Student: An arginine stands out in one of the target's loops, a positive charge beside an aromatic patch. The target is UPF0310 protein ENH56_10745, from Pseudomonadota, or possibly one domain of it, and the binder is a nanobody.

Target: MLEEPQFWIGVACRSHVKVGVAGGFCQLGHGKLAPVKRLKRGDGLIYYSPRETLDDRNTVQVFTAIGKVLDDAPYEVEQKPGFCPMRRDVLYLKSEDASIRDLLHKLNFTKGLGSSWGMVFRRSSIQIEREDFARIADCMSTSMTRWE

Starting nanobody: QVQLVESGGGSVQAGGSLRLSCAASGSTLSNYTVGWFRQAPGKEREGVAALNAAADLAYYADSVKGRFTVSLDNAKNTVYLQMNSLKPEDTALYYCAARNVFRPSGDFFRNADYWGQGTQVTVSA

Co-folded model of the target and the binder:
């Protein structure tokens, strides 16, 4: 019996997403184990970036990357002295940025929240339905082919 | 087996431009992250720019953002680094590197699989 993939939103600033995409990895919750341990091989991951950098001056509010989890277990790296984040390997797909503003009323996990929608993204990662993931992927010009 | 050959290095005055090329053979780069490192004398090698060709998304070090652009010509299987507004501190030996996006563990900036021999860039005041 094939396990069905799970689908996730990760939250990180766009500059950190670009590093992960170049490196072929993800980090969630500022490098914590628990969020990346929940990811399974074959799961879908979309990054939402509320801002360009950790400095709030560059607010963007876009979905910035989409990929498929490639490995079975987290691994640790020493990214810099004293900082040893936990990671998962991700195959990132070609995509376009997509504004959350165009999707708020369509996504099951955000519709009906009105002006409070941003509170959903206070968590570093969020499990979402396949239907919502597919809607975001479509707006990012990315097909669901990698998830059957 | 990917082989990488850099070209386009040279000497230029501050404020000038150069374009580095990295021709790849042995495999197409469409499933690779490819990019550029540099090493100045007495300094550690640092990542400058990278392009995940599968994702079509680029990364730049803070020191070069807005001045350097990485790109891929799929037909020529060649990665370019366009370097504008060059400064004397950009003087270094520049290396092209590549990592297959399907390979596990680590990242391009720590675990690149293939390396070129390097091309020298010298920026005079």
């Amino acid at each position: 019996m094939l396990e069905e993939p799970q689908f996730w939103i990760g939250v990180a600033c766009r500059s950190h997403v670009k590093v992960g995409v170049a490196g072929g990895f993800c980090q969630l919750g500022h490098g914590k184990l628990a969020p990346v341990k929940r990811l399974k091989r074959g799961d879908g991951l979309i990054y939402y970036s509320p801002r360009e950098t950790l400095d709030d001056r560059n607010t963007v509010q876009v979905f910035t990357a989409i990929g498929k989890v490639l490995d079975d277990a987290p691994y640790e790296v020493e990214q810099k002295p004293g900082f040893c984040p936990m990671r998962r390997d991700v195959l990132y797909l070609k995509s376009e940025d997509a504004s959350i503003r165009d999707l708020l009323h369509k996504l099951n996990f955000t519709k009906g929240l009105g002006s409070s929608w941003g509170m959903v993204f206070r968590r570093s990662s969020i499990q979402i339905e396949r239907e919502d993931f597919a809607r975001i992927a479509d707006c990012m010009s990315t097909s669901m082919t990698r998830w059957e | 087996q990917v082989q990488l050959v850099e070209s386009g290095g040279g000497s230029v005055q501050a404020g000038g431009s150069l374009r580095l090329s990295c021709a790849a053979s042995g495999s197409t780069l469409s499933n690779y992250t490819v990019g550029w490192f540099r090493q100045a004398p007495g300094k550690e090698r640092e990542g400058v720019a990278a392009l995940n060709a599968a994702a079509d998304l680029a990364y730049y070090a803070d020191s070069v953002k807005g001045r350097f652009t990485v790109s891929l010509d799929n037909a020529k299987n060649t990665v370019y680094l366009q370097m504008n507004s060059l400064k004397p501190e950009d003087t270094a030996l520049y290396y092209c590197a590549a990592r297959n996006v399907f390979r596990p563990s680590g990242d391009f900036f720590r675990n690149a699989d293939y390396w070129g021999q390097g091309t020298q860039v010298t920026v005079s005041a």

How does that arginine meet the binder?

Tutor: It is the target's Arg87, and it forms a salt bridge with the nanobody's Asp107 in CDR3. Numbering runs sequentially along each chain, without an antibody scheme. All structures and binding changes here come from a model's predictions, not from measurement. Every mutation is in the nanobody, and each mutant is compared with the running best.

Student: Take Asn52Phe, in CDR2. The asparagine lies against the target's Val21 and hydrogen-bonds to its backbone.

Tutor: The predicted loss is large, and the model cannot place this mutant reliably. Phenylalanine cannot make that hydrogen bond, and its ring probably crowds the target's helix.

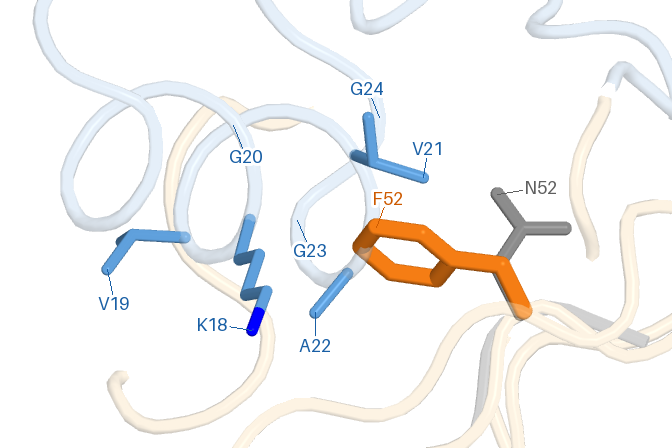
Asn52Phe laid onto the earlier pose near the target's Val21 and Ala22, with the old side chain gray, the new one orange and target residues blue. Dashes in these pictures mark polar contacts in a single prediction; some don't hold up in repeat predictions, and the text doesn't count them.

Student: What about Ala54Val, also in CDR2? The alanine has a backbone-to-backbone hydrogen bond with the target's Lys94.

Tutor: Predicted binding is improved, making this the running best. Valine keeps the same bond and adds no steady contact, so the cause is unclear. Its branched side chain may restrain the loop.

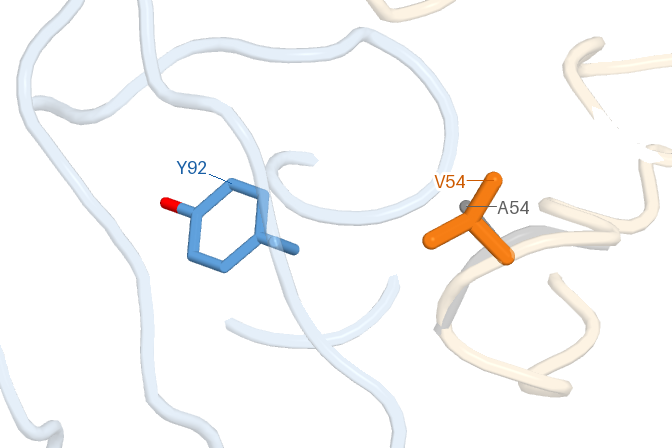
Ala54Val beside the target's Tyr92.

Student: Ala58Pro changes a CDR2 residue that only grazes the target's Lys18.

Tutor: Predicted binding is essentially unchanged, so alanine stays. Proline grazes the same lysine, and the loop apparently accepts its rigid ring.

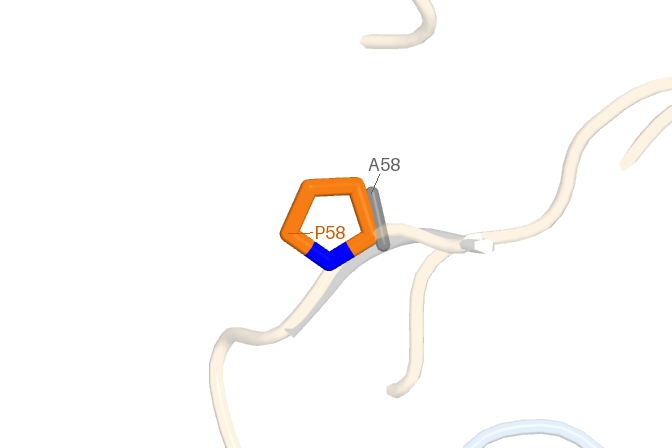
Ala58Pro, with no target residue near enough to draw.

Student: In CDR3, Gly106 brushes the target's Gly23, Tyr75 and Asp89. What does Gly106Ala do?

Tutor: Predicted affinity falls sharply, and glycine is kept. Alanine has no lasting contact with the target, and the nanobody's Thr33 stops packing against the target's Ala22. Glycine can adopt backbone angles that other residues resist, so even a methyl group may distort this loop.

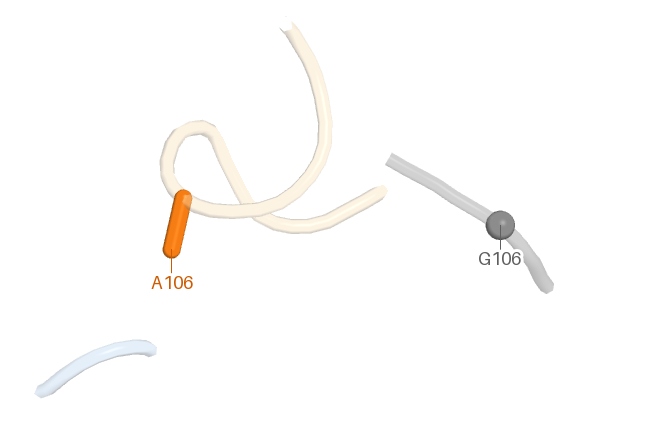
Gly106Ala, with the old binder laid onto the new pose and no target residue close enough to show.

Student: Pro104Arg is nearby. The proline sits lightly against the target's Leu70, Asp71 and Asp89.

Tutor: That gives a predicted gain, and the running best now carries Val54 and Arg104. Arginine rests against the target's Leu70 and hydrogen-bonds to its backbone. Closer contact may help, as may freeing the loop from proline's constraint. No salt bridge to either aspartate appears.

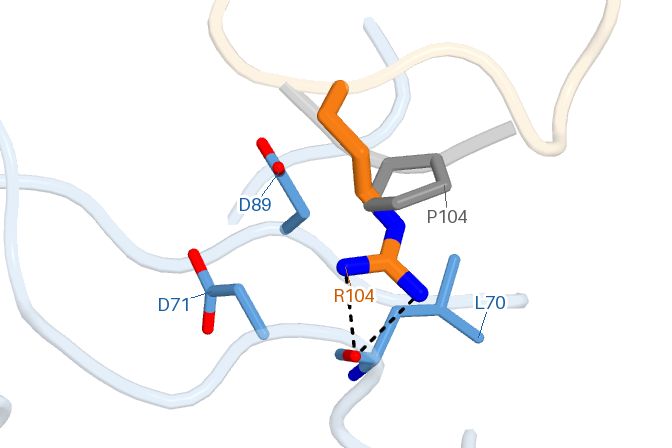
Pro104Arg with the target's Leu70, Asp71 and Asp89.

Student: And Phe108Leu? This CDR3 ring just skims the target's Ala22 and Gly23.

Tutor: Predicted binding is reduced, so phenylalanine remains. Leucine skims the same residues, but the nanobody's Thr33 loses its hydrogen bond to the backbone of the target's Ala22. The ring may help position its neighbors.

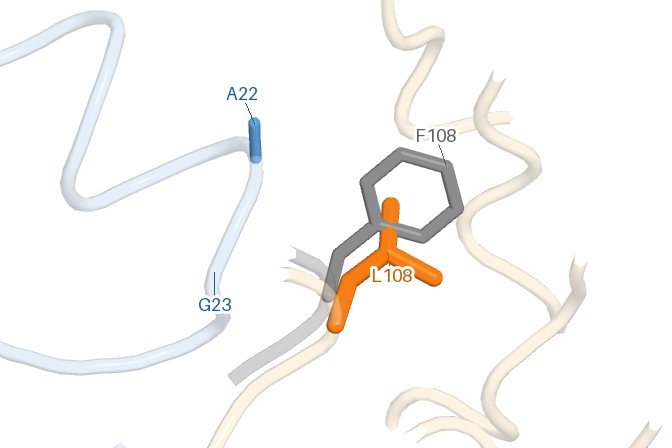
Phe108Leu next to the target's Ala22 and Gly23.

Student: Phe102Leu makes the same swap at a CDR3 residue that leans on the target's Leu91.

Tutor: Here predicted affinity holds about level, and the mutation is not adopted. Leucine meets the target's Leu91 and also Leu70. This nonpolar patch seems to accept an aliphatic partner as readily as an aromatic one.

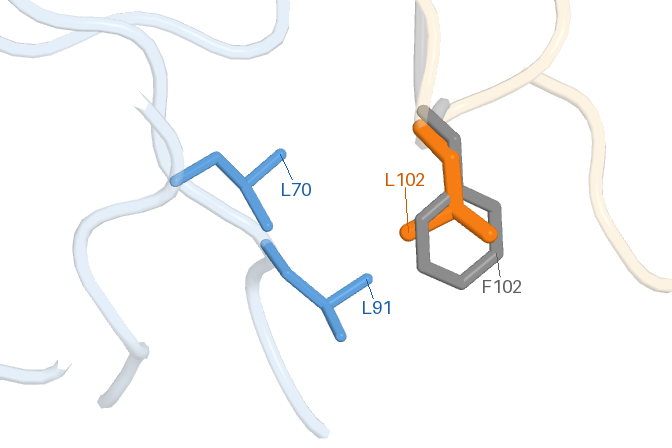
Phe102Leu with the target's Leu70 and Leu91.

Student: How about Arg103Lys, where the CDR3 arginine has no stable contact with the target?

Tutor: There is no real predicted change, and arginine stays. Lysine retains the positive charge and only brushes the target's Asp89, probably too lightly to matter.

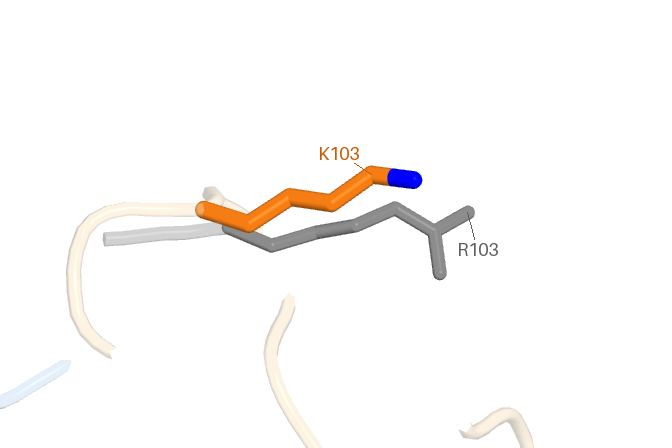
Arg103Lys, with no target residue within drawing range.

Student: Back in CDR2, Leu57 nestles against the target's Lys18 and Val21. What happens with Leu57Phe?

Tutor: The result is a predicted loss, so leucine is retained. Phenylalanine touches the same residues, but the backbone bond between the nanobody's Val54 and the target's Lys94 disappears. The larger ring may fit poorly against the helix and shift CDR2.

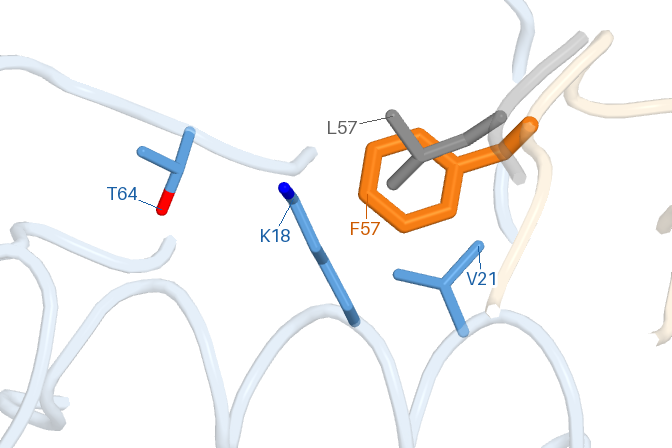
Leu57Phe among the target's Lys18, Val21 and Thr64.

Student: Gly106Thr returns to the glycine that brushes the target's Gly23, Tyr75 and Asp89.

Tutor: Predicted affinity falls, and glycine stays again. Threonine grazes only the target's Gly23 and Tyr75, while the nanobody's Arg110 loses the contact it now has with the target's Val77. The drop is smaller than with alanine, though from a different running best. That suggests a need for glycine's flexibility more than a simple size limit.

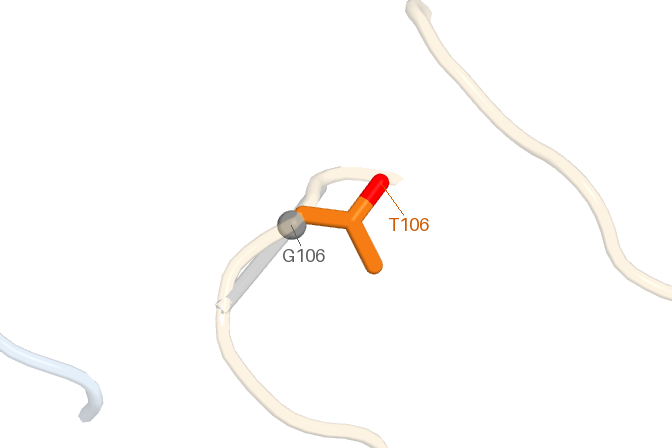
Gly106Thr, with no target residue close enough to appear.

Student: Asp113Glu lengthens a CDR3 side chain that makes no steady contact with the target.

Tutor: Predicted binding hardly moves, and aspartate is kept. Glutamate has the same charge and is no more engaged with the target.

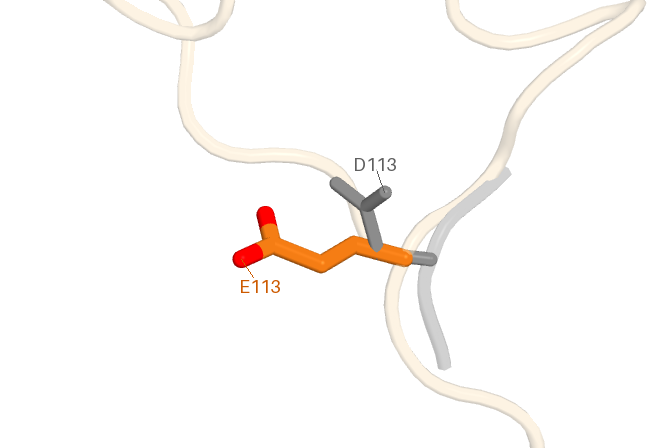
Asp113Glu, without any target residue near enough to draw.

Student: Now Thr33Ser, Leu57Val, Arg104Ala and Arg110Thr together. In CDR1, Thr33 touches the target's Ala22 and bonds to its backbone. Leu57 meets the target's Lys18 and Val21, Arg104 holds its Leu70, and Arg110 lies on its Val77, close to its Arg87.

Tutor: Predicted affinity rises, and all four join Val54 in the running best. Ser33 keeps the hydrogen bond, and Val57 keeps leucine's partners. Ala104 sits against the target's Leu70 and Asp71, and Thr110 still meets its Val77.

The nanobody's Gly106 and Asp107 gain backbone hydrogen bonds with the target's Asp89 and Tyr75, respectively, and its Asn52 shifts its packing from the target's Val21 to Ala22. The Val54 bond to the target's Lys94 goes, as does Asp107's contact with the target's Gly23. Removing a positive charge near the target's Arg87 may relieve repulsion, and smaller side chains may let the loops settle closer, but no single mutation can be credited.

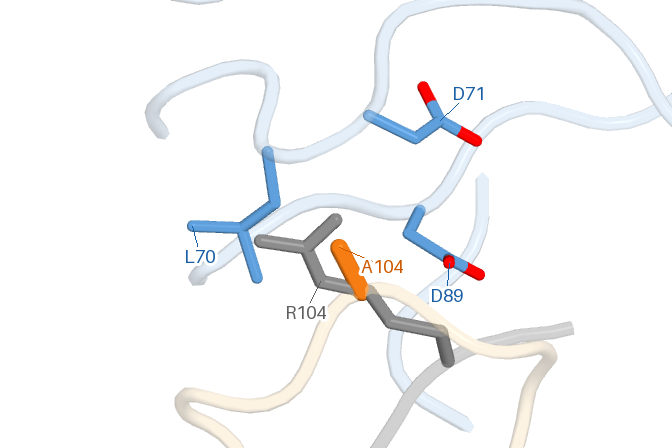
Arg104Ala with the target's Leu70, Asp71 and Asp89.

Student: Consider Asn52Glu, Val101Phe, Gly106Val and Asp107Met. Asn52 bonds to the backbone of the target's Val21, Val101 touches its Leu91, and Gly106 bonds to its Asp89. Asp107 lies against the target's Phe25, hydrogen-bonds with its Tyr75 and pairs with its Arg87.

Tutor: Predicted binding is greatly reduced, with no trustworthy pose, and none of these is kept. The mutant gives up asparagine's hydrogen-bond donor, glycine's flexibility and aspartate's charge while adding bulk. Any of those could contribute.

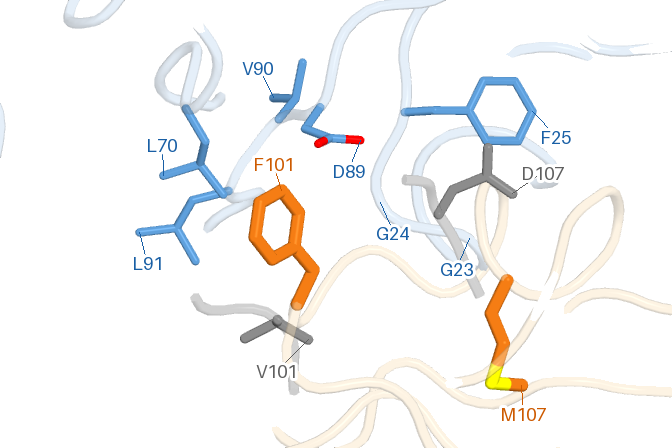
Asp107Met and Val101Phe laid onto the earlier pose, near the target's Phe25, Asp89 and Leu91.

Student: What of Ser105Glu? This CDR3 serine uses its backbone to hydrogen-bond with the target's Asp89.

Tutor: Predicted affinity is about the same, so serine remains. The bond survives, presumably because it does not need the side chain. Elsewhere, the nanobody's Asn52 regains packing with the target's Val21, and its Asp107 loses the backbone bond to the target's Tyr75.

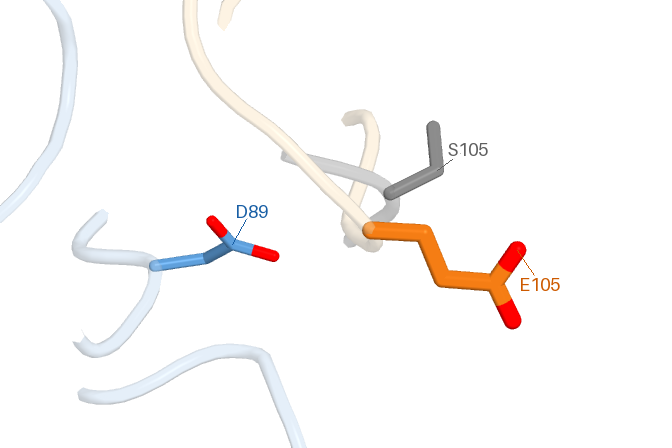
Ser105Glu beside the target's Asp89.

Student: Asp107Gly, on its own, removes the side chain that meets the target's Phe25, Tyr75 and Arg87.

Tutor: A large predicted loss follows, and aspartate stays. Only the backbone bond to the target's Tyr75 remains. The salt bridge, side-chain hydrogen bond and aromatic contact all vanish, which probably explains the drop, although glycine may also loosen the loop.

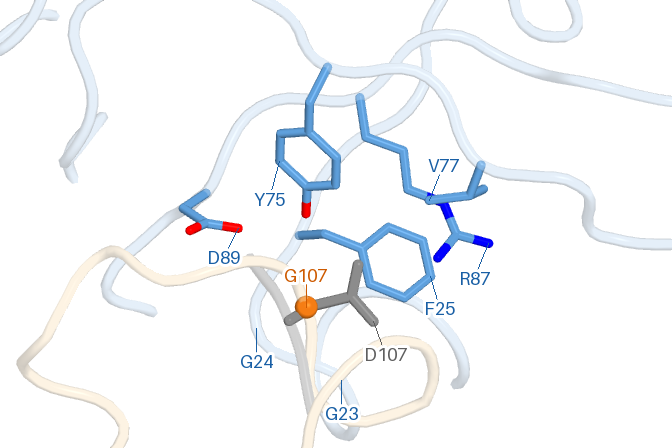
Asp107Gly with the target's Phe25, Tyr75 and Arg87.

Student: Suppose Tyr59Asp, Arg103Lys, Asp107Ser and Phe109Ser come together. In CDR2, Tyr59 rests on the target's Val19. Arg103 now grazes the target's Leu70 and Asp89, Asp107 holds its Phe25, Tyr75 and Arg87, and Phe109 covers its Val19, Ala22, Gly23 and Phe25.

Tutor: Predicted binding is reduced, and the set is dropped. Asp59 touches the target's Lys18 and Val19, and Lys103 grazes its Leu70. Ser107 merely brushes the target's Tyr75 and Val77, while Ser109 makes no lasting contact. The nanobody's Val101 leaves the target's Leu91, and its Phe108 loses the packing and backbone bond it now has with the target's Gly23, whose backbone bonds to the nanobody's Arg99 instead.

Losing the salt bridge and the aromatic cover is a plausible cause, though the mutations cannot be separated. The contacts do not explain why this drop is milder than with Asp107Gly alone.

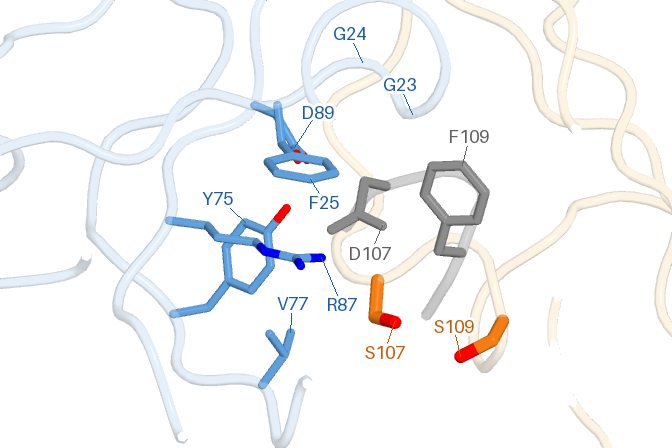
Asp107Ser and Phe109Ser near the target's Gly23, Phe25, Tyr75 and Arg87.

Student: Then there is Tyr59Gln, Val101Tyr, Gly106Asn and Asp107Phe. Tyr59 meets the target's Val19, Val101 its Leu91 and Gly106 its Asp89, while Asp107 engages its Phe25, Tyr75 and Arg87.

Tutor: Predicted affinity falls steeply, the model finds no dependable placement, and the running best stands. Replacing Gly106 and Asp107 is a likely cause, since each also gives a predicted loss when changed alone. The effects of Gln59 and Tyr101 remain unknown.

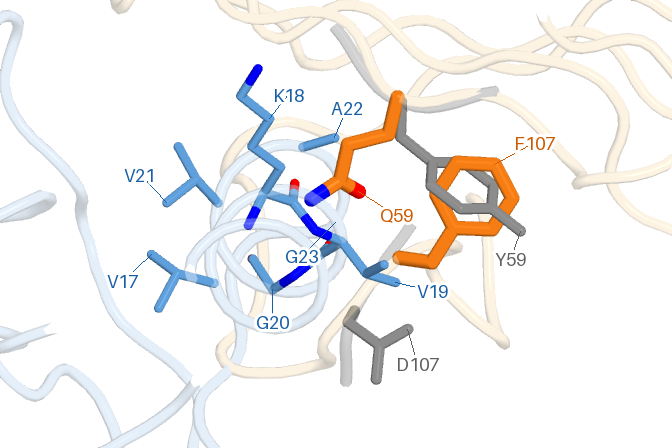
Asp107Phe and Tyr59Gln laid onto the earlier pose, with the target's residues from Val17 to Gly23.

Student: And Ala58Tyr, at the alanine that grazes the target's Lys18?

Tutor: Predicted binding is effectively unchanged, and alanine stays. Tyrosine, like proline, makes only glancing contact with that lysine, so this side chain probably points away from the interface.

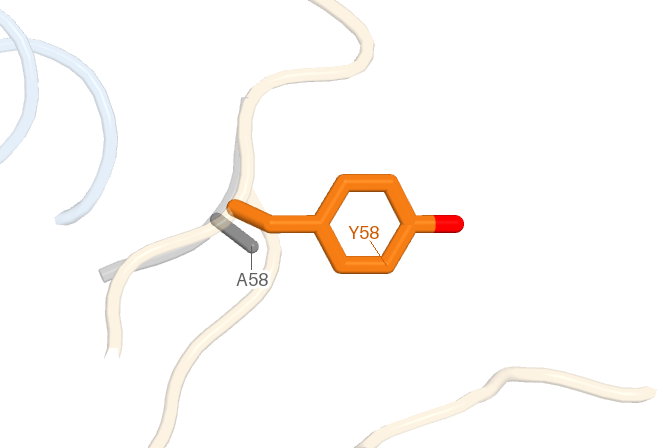
Ala58Tyr, with no target residue close enough to be drawn.

Student: Which design is best overall?

Tutor: The one carrying Thr33Ser, Ala54Val, Leu57Val, Pro104Ala and Arg110Thr. It shows a large predicted gain over the start, and its interface is modelled with confidence.

Final nanobody: QVQLVESGGGSVQAGGSLRLSCAASGSTLSNYSVGWFRQAPGKEREGVAALNAVADVAYYADSVKGRFTVSLDNAKNTVYLQMNSLKPEDTALYYCAARNVFRASGDFFTNADYWGQGTQVTVSA

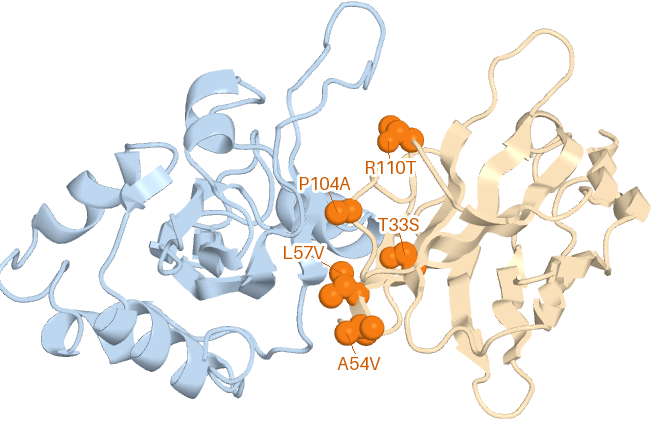
The whole final complex, with the target pale blue, the binder pale orange and the side chains that differ from the start as orange spheres.

Student: So what does this target want from a binder?

Tutor: The predictions favor a CDR3 with aspartate at 107, facing the target's Arg87, Tyr75 and Phe25, and glycine just before it. The backbone at nanobody positions 105 and 106 bonds to the target's Asp89. They also favor keeping phenylalanine at 108 and, on less direct evidence, at 109, over the target's helix. Nonpolar side chains at 101 and 102 cover the target's Leu91, with leucine or phenylalanine serving at 102.

Along that helix, they favor small hydrogen-bond donors, Ser33 and Asn52, which reach the backbone of the target's Ala22 and Val21. An aliphatic residue suits nanobody position 57, Tyr59 covers the target's Val19, and valine is preferred to alanine at 54. Ala104 and the uncharged Thr110 are supported only as part of a group, as are Ser33 and Val57. Positions 58, 103, 105 and 113 tolerate the replacements tried.

The predictions argue against phenylalanine at 52 or 57, any of the side chains tried at 106, and giving up the aspartate that pairs with the target's Arg87.